Shaping an antibody Fv against a HigA antitoxin

The target was a bacterial HigA family addiction module antitoxin: MVPRTRIPTHPGVILLREFLETVGISPAKLARHLGVPRSKVREIVSGTSAVEADMAWLLAGAFGTSPEFWIRLQNAYDLAVSRQARTDERLTGRV

The starting binder was an antibody Fv: VH: EVQLVESGGGLVQPGGSLRLSCAASGFTIWASQIHWVRQAPGKGLEWVAAIAVDGSYTYYADSVKGRFTISADTSKNTAYLQMNSLRAEDTAVYYCSRYFRLVSSNVWGQGTLVTVSS VL: DIQMTQSPSSLSASVGDRVTITCRASQDISNYLAWYQQKPGKAPKLLIYSADELQSGVPSRFSGSRSGTDFTLTISSLQPEDFATYYCQQNYGYPFTFGQGTKVEIK

Predicted structure:
Amino acid sequence: MVPRTRIPTHPGVILLREFLETVGISPAKLARHLGVPRSKVREIVSGTSAVEADMAWLLAGAFGTSPEFWIRLQNAYDLAVSRQARTDERLTGRV
Amino acid sequence: EVQLVESGGGLVQPGGSLRLSCAASGFTIWASQIHWVRQAPGKGLEWVAAIAVDGSYTYYADSVKGRFTISADTSKNTAYLQMNSLRAEDTAVYYCSRYFRLVSSNVWGQGTLVTVSS
Amino acid sequence: DIQMTQSPSSLSASVGDRVTITCRASQDISNYLAWYQQKPGKAPKLLIYSADELQSGVPSRFSGSRSGTDFTLTISSLQPEDFATYYCQQNYGYPFTFGQGTKVEIK
């Protein structure tokens, strides 16, 4: 009854595949340009950390997007993950 | 293999219209800015227009503002330049490019020739 | 609009020469300056972005530098394949204006 929703690509994976790989820039080089720790960019591109507001502004400045571009991608991902978890709870039992 | 391919160039009379296409492969244009740059025969490069494909903005050179419209269709992974009220001085090779502020225009199409002549 | 004044308009040099091309911006543009190479009948090719960053796959004989609003492209040892026209472009603010170009001819 509650449909399973495909989880959209994490914005960090989009950053890696659509931006960094297609221009030939490493996550480490991006971190240097942004003035952030290398681990922060690595966690984002691996999909284990969210793109939050400060990072969204940095990415917007670096790539010429809006900061909302990154926040909307993150919100779509977070909402889909939450929806899937709520669907799984309904299939396995009551609240 | 990241690629852009322009099409739609040709011969058109002054006052006429033409639509150029910029088809992308190897990347998704919805994540990119697409720019148009033109070059008149024997002349330098002139920036023409830009679109942020997430829909947040478009920009135009003064020489084309009000006559040209840049757009994108993400379902076809293609950007367009609609050119109206064409003039002889619009005769050029038109290139599309993918632009990021950090790395500038690092992917270019091969160009398409537009000739505006009686 | 930001004007980019590029010089020289043309030059001739021998293989092995050091070549310097300059662009001056009419206002501060930070490091938002790119250098492109264009061969006859071909699309422009990015050489340098952010004033001094070498694009992937571009030979290390190419370099860029900035001093205030003055930007320089240097070819440390000119090669036969470097025959081309070179353009600077600012990407600080729209419209993204180009310099007039510098044609480099090999003697």

The site centered on a hydrophobic patch of target residues Phe19, Val23, Ile25 and Phe63. Around it lay polar Glu18, Thr22, Lys29 and His33, and accessible backbone from Gly61 to Ser66. Below, binder residues are marked VH or VL and numbered sequentially along each chain; unmarked residues are the target's. All structures and binding effects here were computed rather than measured.

The first round combined VH Ala31→Thr, VH Leu102→Phe and VL Tyr49→Glu. The original residues touched, respectively, Phe19, the surface around Ile25 and Ala62, and Lys29. With these substitutions in the starting design, predicted binding declined. No reliable pose emerged to explain why.

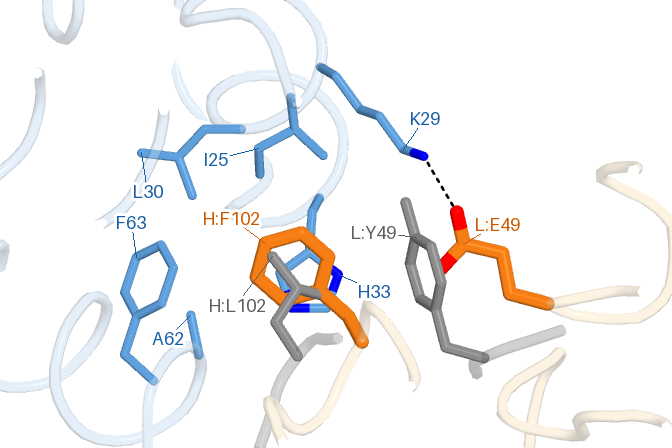
VH Leu102→Phe and VL Tyr49→Glu near Ile25, Lys29 and Ala62, with old side chains gray, new ones orange and target residues blue. These views use one predicted model apiece and draw its polar contacts as dashes; a bond that most other predictions lack is treated as absent in the text.

Next came VH Phe27→Asn, VH Arg98→Lys and VH Phe100→Val. VH Phe27 grazed Glu18 and Thr22, VH Arg98 hydrogen-bonded to Thr22, and VH Phe100 rested against Phe19, Val23 and Phe63. This variant was predicted to fall far short of the starting design. Its placement was uncertain, but lost aromatic packing may have contributed.

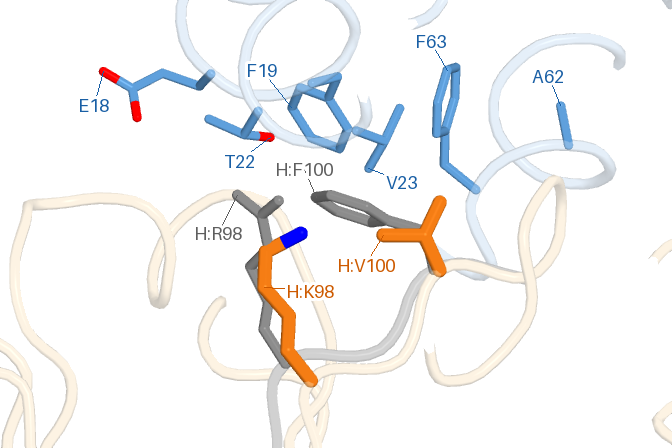
VH Phe100→Val and VH Arg98→Lys beside Phe19, Thr22 and Phe63.

Round three tried VH Trp30→Leu, VH Gln33→Ser, VH Arg101→Phe and VL Glu53→Ser. The tryptophan lay against Ile14, Phe69 and Leu73, the glutamine hydrogen-bonded to Gly64's backbone, the arginine skimmed Gly61 through Gly64, and the glutamate paired with Lys29. The set was predicted to weaken binding, with no dependable structure to show why.

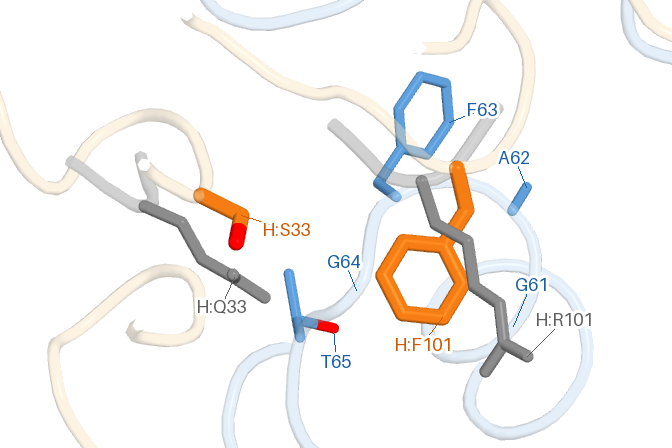
VH Arg101→Phe and VH Gln33→Ser along Gly61 through Thr65.

Round four made VH Asp54→Gln, VH Leu102→Ser, VL Tyr49→Gln and VL Glu53→Asp. The aspartate touched Phe69, the leucine met Ile25 and Ala62, and both VL residues held Lys29. Modeling suggested much looser binding and gave no clear pose. Placing serine against a hydrophobic surface was one possible cost.

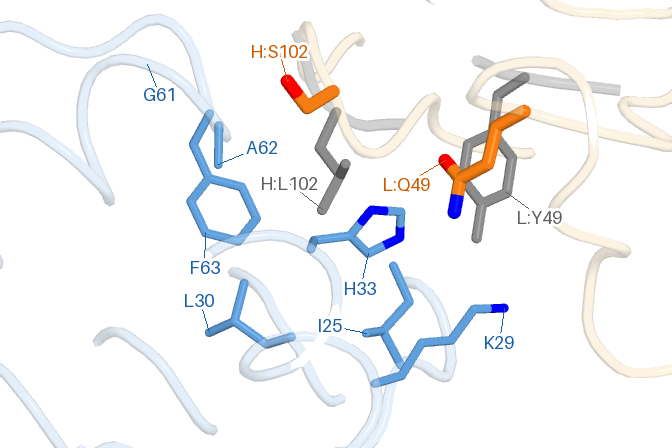
VH Leu102→Ser and VL Tyr49→Gln near Ile25, Lys29 and His33.

VH Phe100→Tyr added a hydroxyl to the ring contacting Phe19, Val23 and Phe63. The variant was a worse predicted binder than the starting design. The ring kept its partners, but VH Thr28 lost a hydrogen bond to Glu18 and VH Arg98 lost one to Thr22, suggesting that accommodating the hydroxyl disturbed its neighbors.

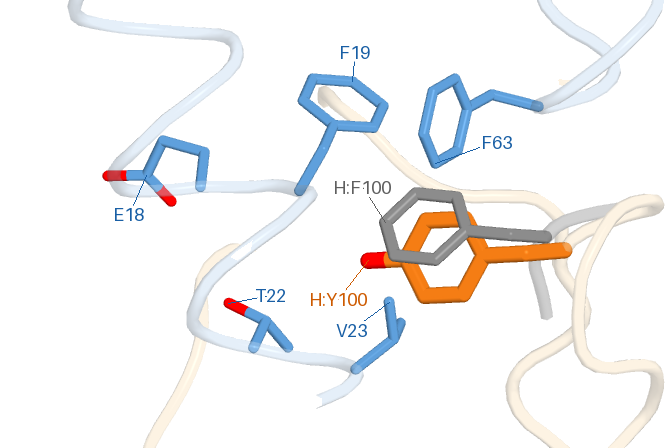
VH Phe100→Tyr among Phe19, Val23 and Phe63.

VH Tyr57→Phe, VH Arg98→Gly and VH Leu102→Val replaced residues that bonded to Gly64, Thr22 and Ala62, respectively. When they were introduced, predicted binding declined steeply. No trustworthy pose resulted, though removing hydrogen-bonding side chain groups plausibly hurt.

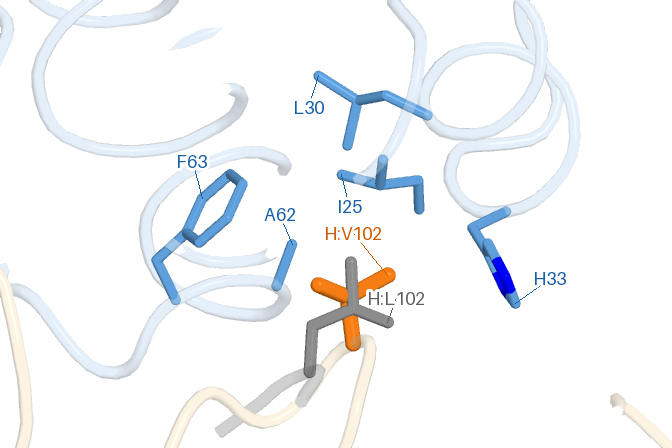
VH Leu102→Val near Ile25, His33 and Ala62.

VH Val103→Phe enlarged a side chain touching Val23 and Ile25. This variant outperformed the starting design in predicted binding and became the best design so far. The ring kept those contacts and reached His33 and Phe63, while VL Gln55 gained a hydrogen bond to Val23's backbone. Fuller coverage of the hydrophobic patch probably outweighed the packing lost by VH Asp54 and VH Leu102.

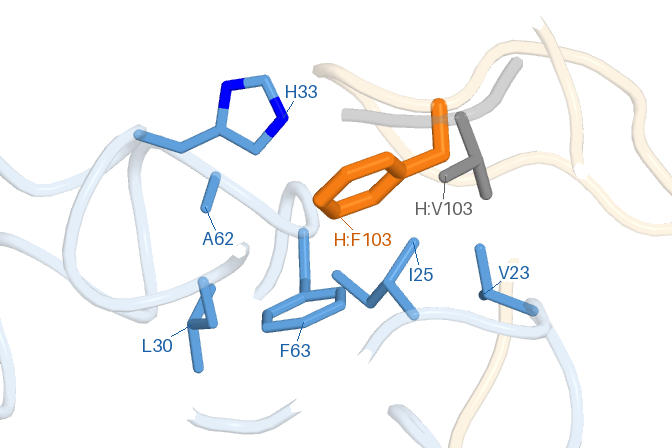
VH Val103→Phe with Val23, Ile25, His33 and Phe63.

On that background, VH Asp54→Glu lengthened a residue that now had no stable target contact. It was predicted to strengthen binding and was kept. The glutamate hydrogen-bonded to Ser66's side chain and backbone, touched Phe69 and formed a salt bridge with Arg72. One extra methylene apparently brought the same charge within reach of these partners.

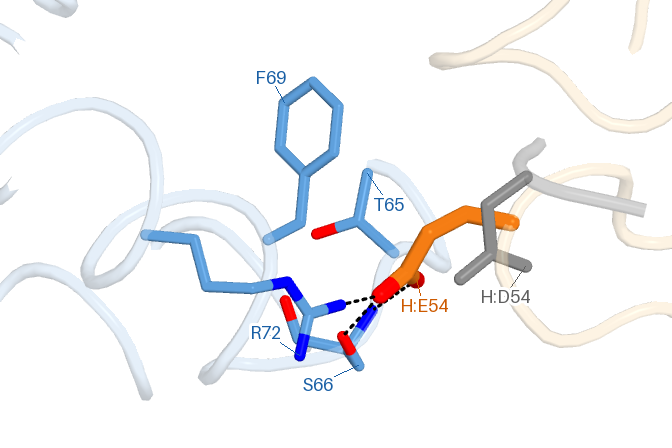
VH Asp54→Glu beside Ser66, Phe69 and Arg72.

Round nine combined VH Phe27→Asp, VH Ala31→Val and VH Glu54→Asp. The phenylalanine brushed Glu18, the alanine touched Phe19 and Phe69, and the glutamate engaged Ser66 and Arg72. The modeled complex suggested far looser binding than the best design so far. The valine added contact with Glu18, but VH Asp54 held only Ser66, VH Asp27 made no lasting contact, and VH Thr28 lost its bonds to Glu18. The polar losses likely dominated.

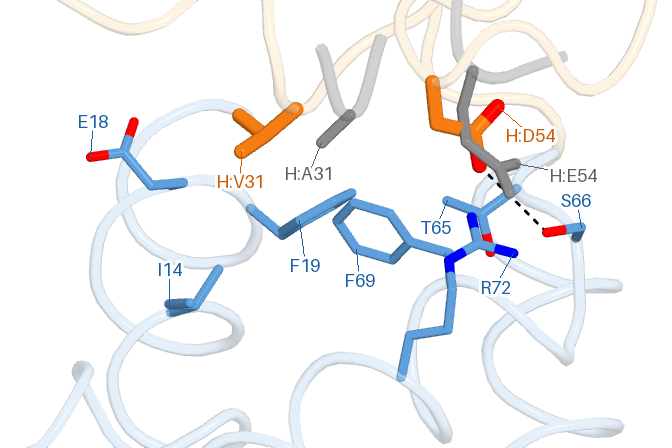
VH Ala31→Val and VH Glu54→Asp near Glu18, Ser66 and Arg72.

VH Phe100→Ile, VH Phe103→Met and VL Tyr49→His followed. Both phenylalanines covered Val23 and Phe63, while the tyrosine bonded to Lys29 and His33. The variant was a much worse predicted binder and could not be placed with confidence. Perhaps the patch needed broad aromatic faces.

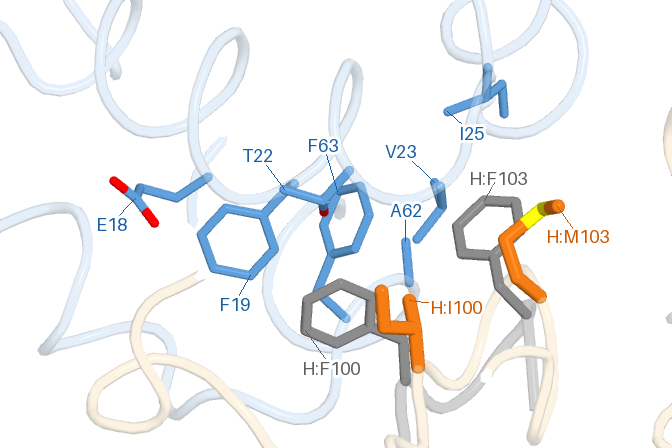
VH Phe100→Ile and VH Phe103→Met by Phe19, Val23, Ile25 and Phe63.

Round eleven brought VH Glu54→Leu, VH Phe100→Asn and VH Asn106→Leu. The old residues, in order, bonded to Ser66 and Arg72, covered the hydrophobic patch, and grazed Thr22 and Val23. With these introduced, predicted binding fell sharply. No convincing pose formed, but mismatched polarity at the first two positions was a plausible cause.

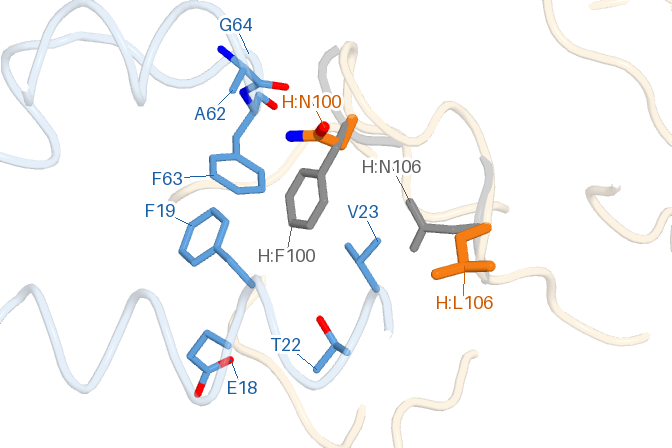
VH Phe100→Asn and VH Asn106→Leu, overlaid on the earlier pose, near Phe19, Thr22 and Val23.

Next were VH Trp30→Phe, VH Arg101→Leu and VH Leu102→Tyr. The tryptophan touched Phe69 and Leu73, while the arginine and leucine made backbone hydrogen bonds with Phe63 and Ala62, respectively. The variant was predicted to underperform the best design so far. The new leucine lay along Gly61, Phe63 and Gly64, and the tyrosine reached His33. Losing Leu73 and the bond to Phe63 may have offset those gains.

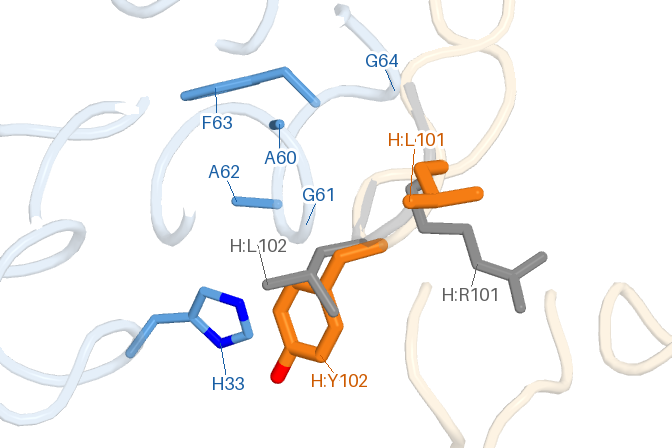
VH Arg101→Leu and VH Leu102→Tyr near His33 and Gly61 through Gly64.

VH Ala31→Asn put a polar group where a methyl had touched Phe19 and Phe69. It was predicted to weaken binding. The asparagine bonded to Glu18's backbone but left Phe69, and VH Thr28 lost its bonds to Glu18. The new hydrogen bond seemed to come at the expense of existing ones.

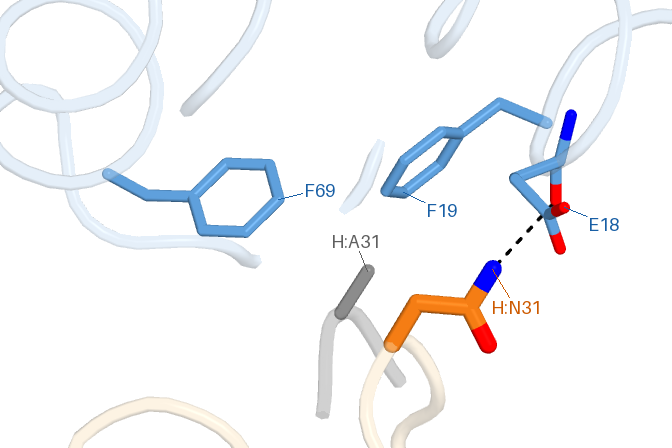
VH Ala31→Asn beside Glu18, Phe19 and Phe69.

Round fourteen joined VH Thr28→Arg, VH Gly55→Gln and VH Arg101→Asn. The threonine bonded to Glu18, the glycine had no regular partner, and the arginine held Phe63. Modeling suggested tighter binding, and all three were carried forward. VH Arg28 formed a salt bridge with Glu18, VH Gln55 bonded to Gly64's backbone, and VH Asn101 bonded to the backbone of Gly61 and Ala62. Amides suit exposed backbone, which may explain the gain, although no substitution was tested alone.

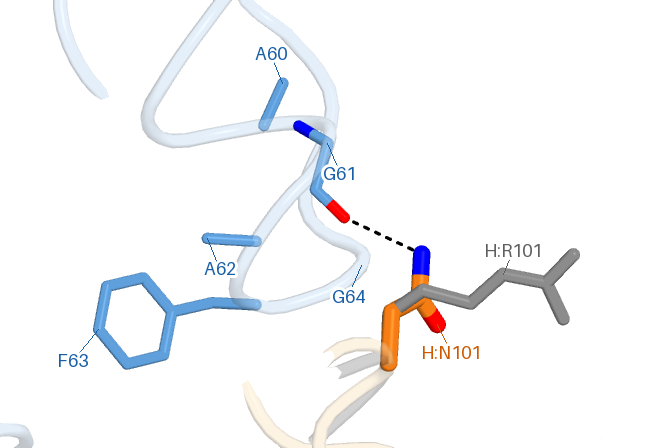
VH Arg101→Asn along Ala60 through Gly64.

VL Tyr49→Arg replaced a framework ring that leaned on Ile25 and hydrogen-bonded to His33. The result was a far worse predicted binder, with no reliable pose. Losing the ring, or placing positive charge near Lys29, could have been responsible.

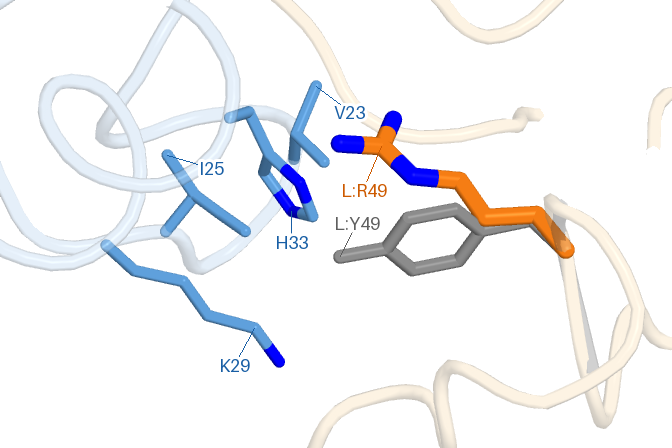
VL Tyr49→Arg, overlaid on the earlier pose, near Ile25, Lys29 and His33.

Round sixteen made VH Arg28→Thr, VH Ile29→Val, VH Ala31→Ile and VH Ser105→Phe. The arginine paired with Glu18, the alanine touched Phe19 and Phe69, and the others lacked stable contacts. When these went in, predicted binding improved, giving a new best design so far. VH Thr28 restored hydrogen bonds to Glu18, and VH Ile31 spanned Glu18, Phe19 and Phe69. That pairing may have helped, though VH Val29 and VH Phe105, still without stable target contacts, could have acted indirectly.

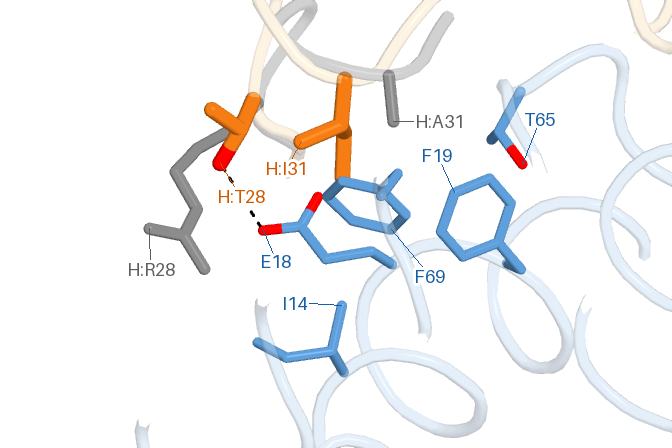
VH Ala31→Ile and VH Arg28→Thr beside Glu18, Phe19 and Phe69.

VH Arg98→Tyr changed a residue that hydrogen-bonded to Thr22 and Glu18's backbone. This variant underperformed the best design so far in predicted binding. The tyrosine found no steady partner, probably because its rigid ring could not reproduce arginine's flexible hydrogen bonding.

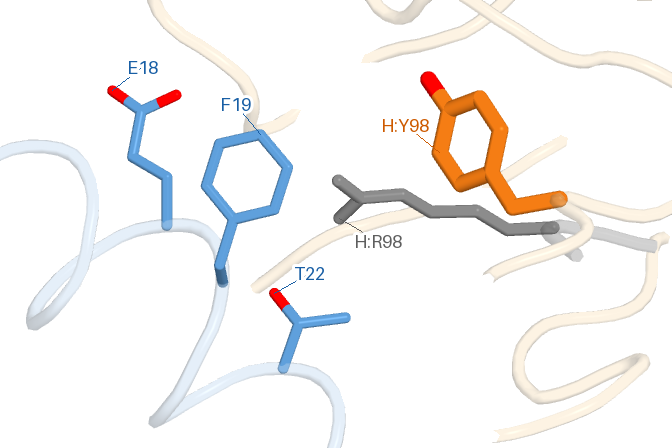
VH Arg98→Tyr near Glu18, Phe19 and Thr22.

VH Thr28→Ile altered a residue that held Glu18 through both backbone and hydroxyl. It was predicted to weaken binding. Isoleucine kept the backbone bond and rested against Glu18, but that packing apparently did not repay the missing hydroxyl bond.

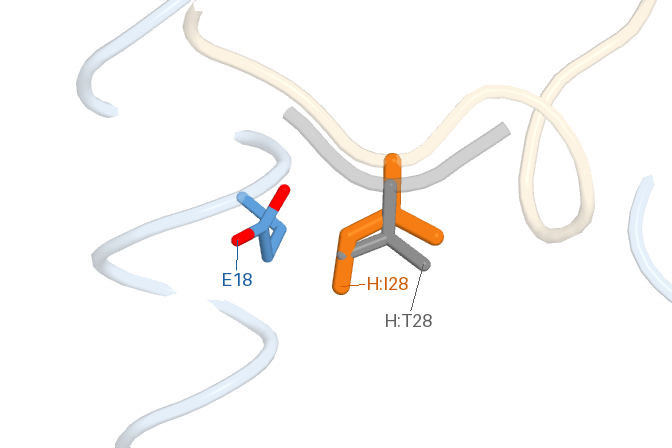
VH Thr28→Ile beside Glu18.

The best design overall came from round sixteen and was predicted to bind far better than the start: VH: EVQLVESGGGLVQPGGSLRLSCAASGFTVWISQIHWVRQAPGKGLEWVAAIAVEQSYTYYADSVKGRFTISADTSKNTAYLQMNSLRAEDTAVYYCSRYFNLFSFNVWGQGTLVTVSS VL: DIQMTQSPSSLSASVGDRVTITCRASQDISNYLAWYQQKPGKAPKLLIYSADELQSGVPSRFSGSRSGTDFTLTISSLQPEDFATYYCQQNYGYPFTFGQGTKVEIK

Its retained substitutions were all in VH: Ile29→Val, Ala31→Ile, Asp54→Glu, Gly55→Gln, Arg101→Asn, Val103→Phe and Ser105→Phe.

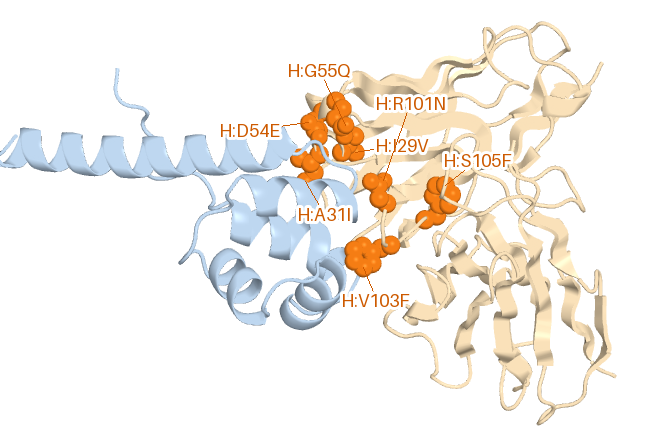
The whole final complex, with the target pale blue, the binder pale orange and side chains that differ from the start as orange spheres.

For this target, the predictions favored an aromatic core, with VH Phe100 and VH Phe103 covering Phe19, Val23, Ile25 and Phe63, flanked by nonpolar VH Ile31 and VH Leu102. Around it, they favored polar groups with enough reach: VH Thr28 and VH Arg98 for Glu18 and Thr22, VH Glu54 for Ser66, and the amides of VH Gln33, VH Gln55 and VH Asn101 for the backbone from Gly61 to Gly64. VL Tyr49 and VL Glu53 met the helix bearing Lys29, Arg32 and His33. Of the gains, only VH Phe103 and VH Glu54 were isolated by single substitutions.

The predictions argued against a hydroxyl on VH Phe100, asparagine at VH 31, isoleucine at VH 28, tyrosine at VH 98 and arginine at VL 49. Every combination that removed the ring at VH 100 also fared much worse. New contacts were generally favored when they left the core and its surrounding hydrogen bonds largely intact.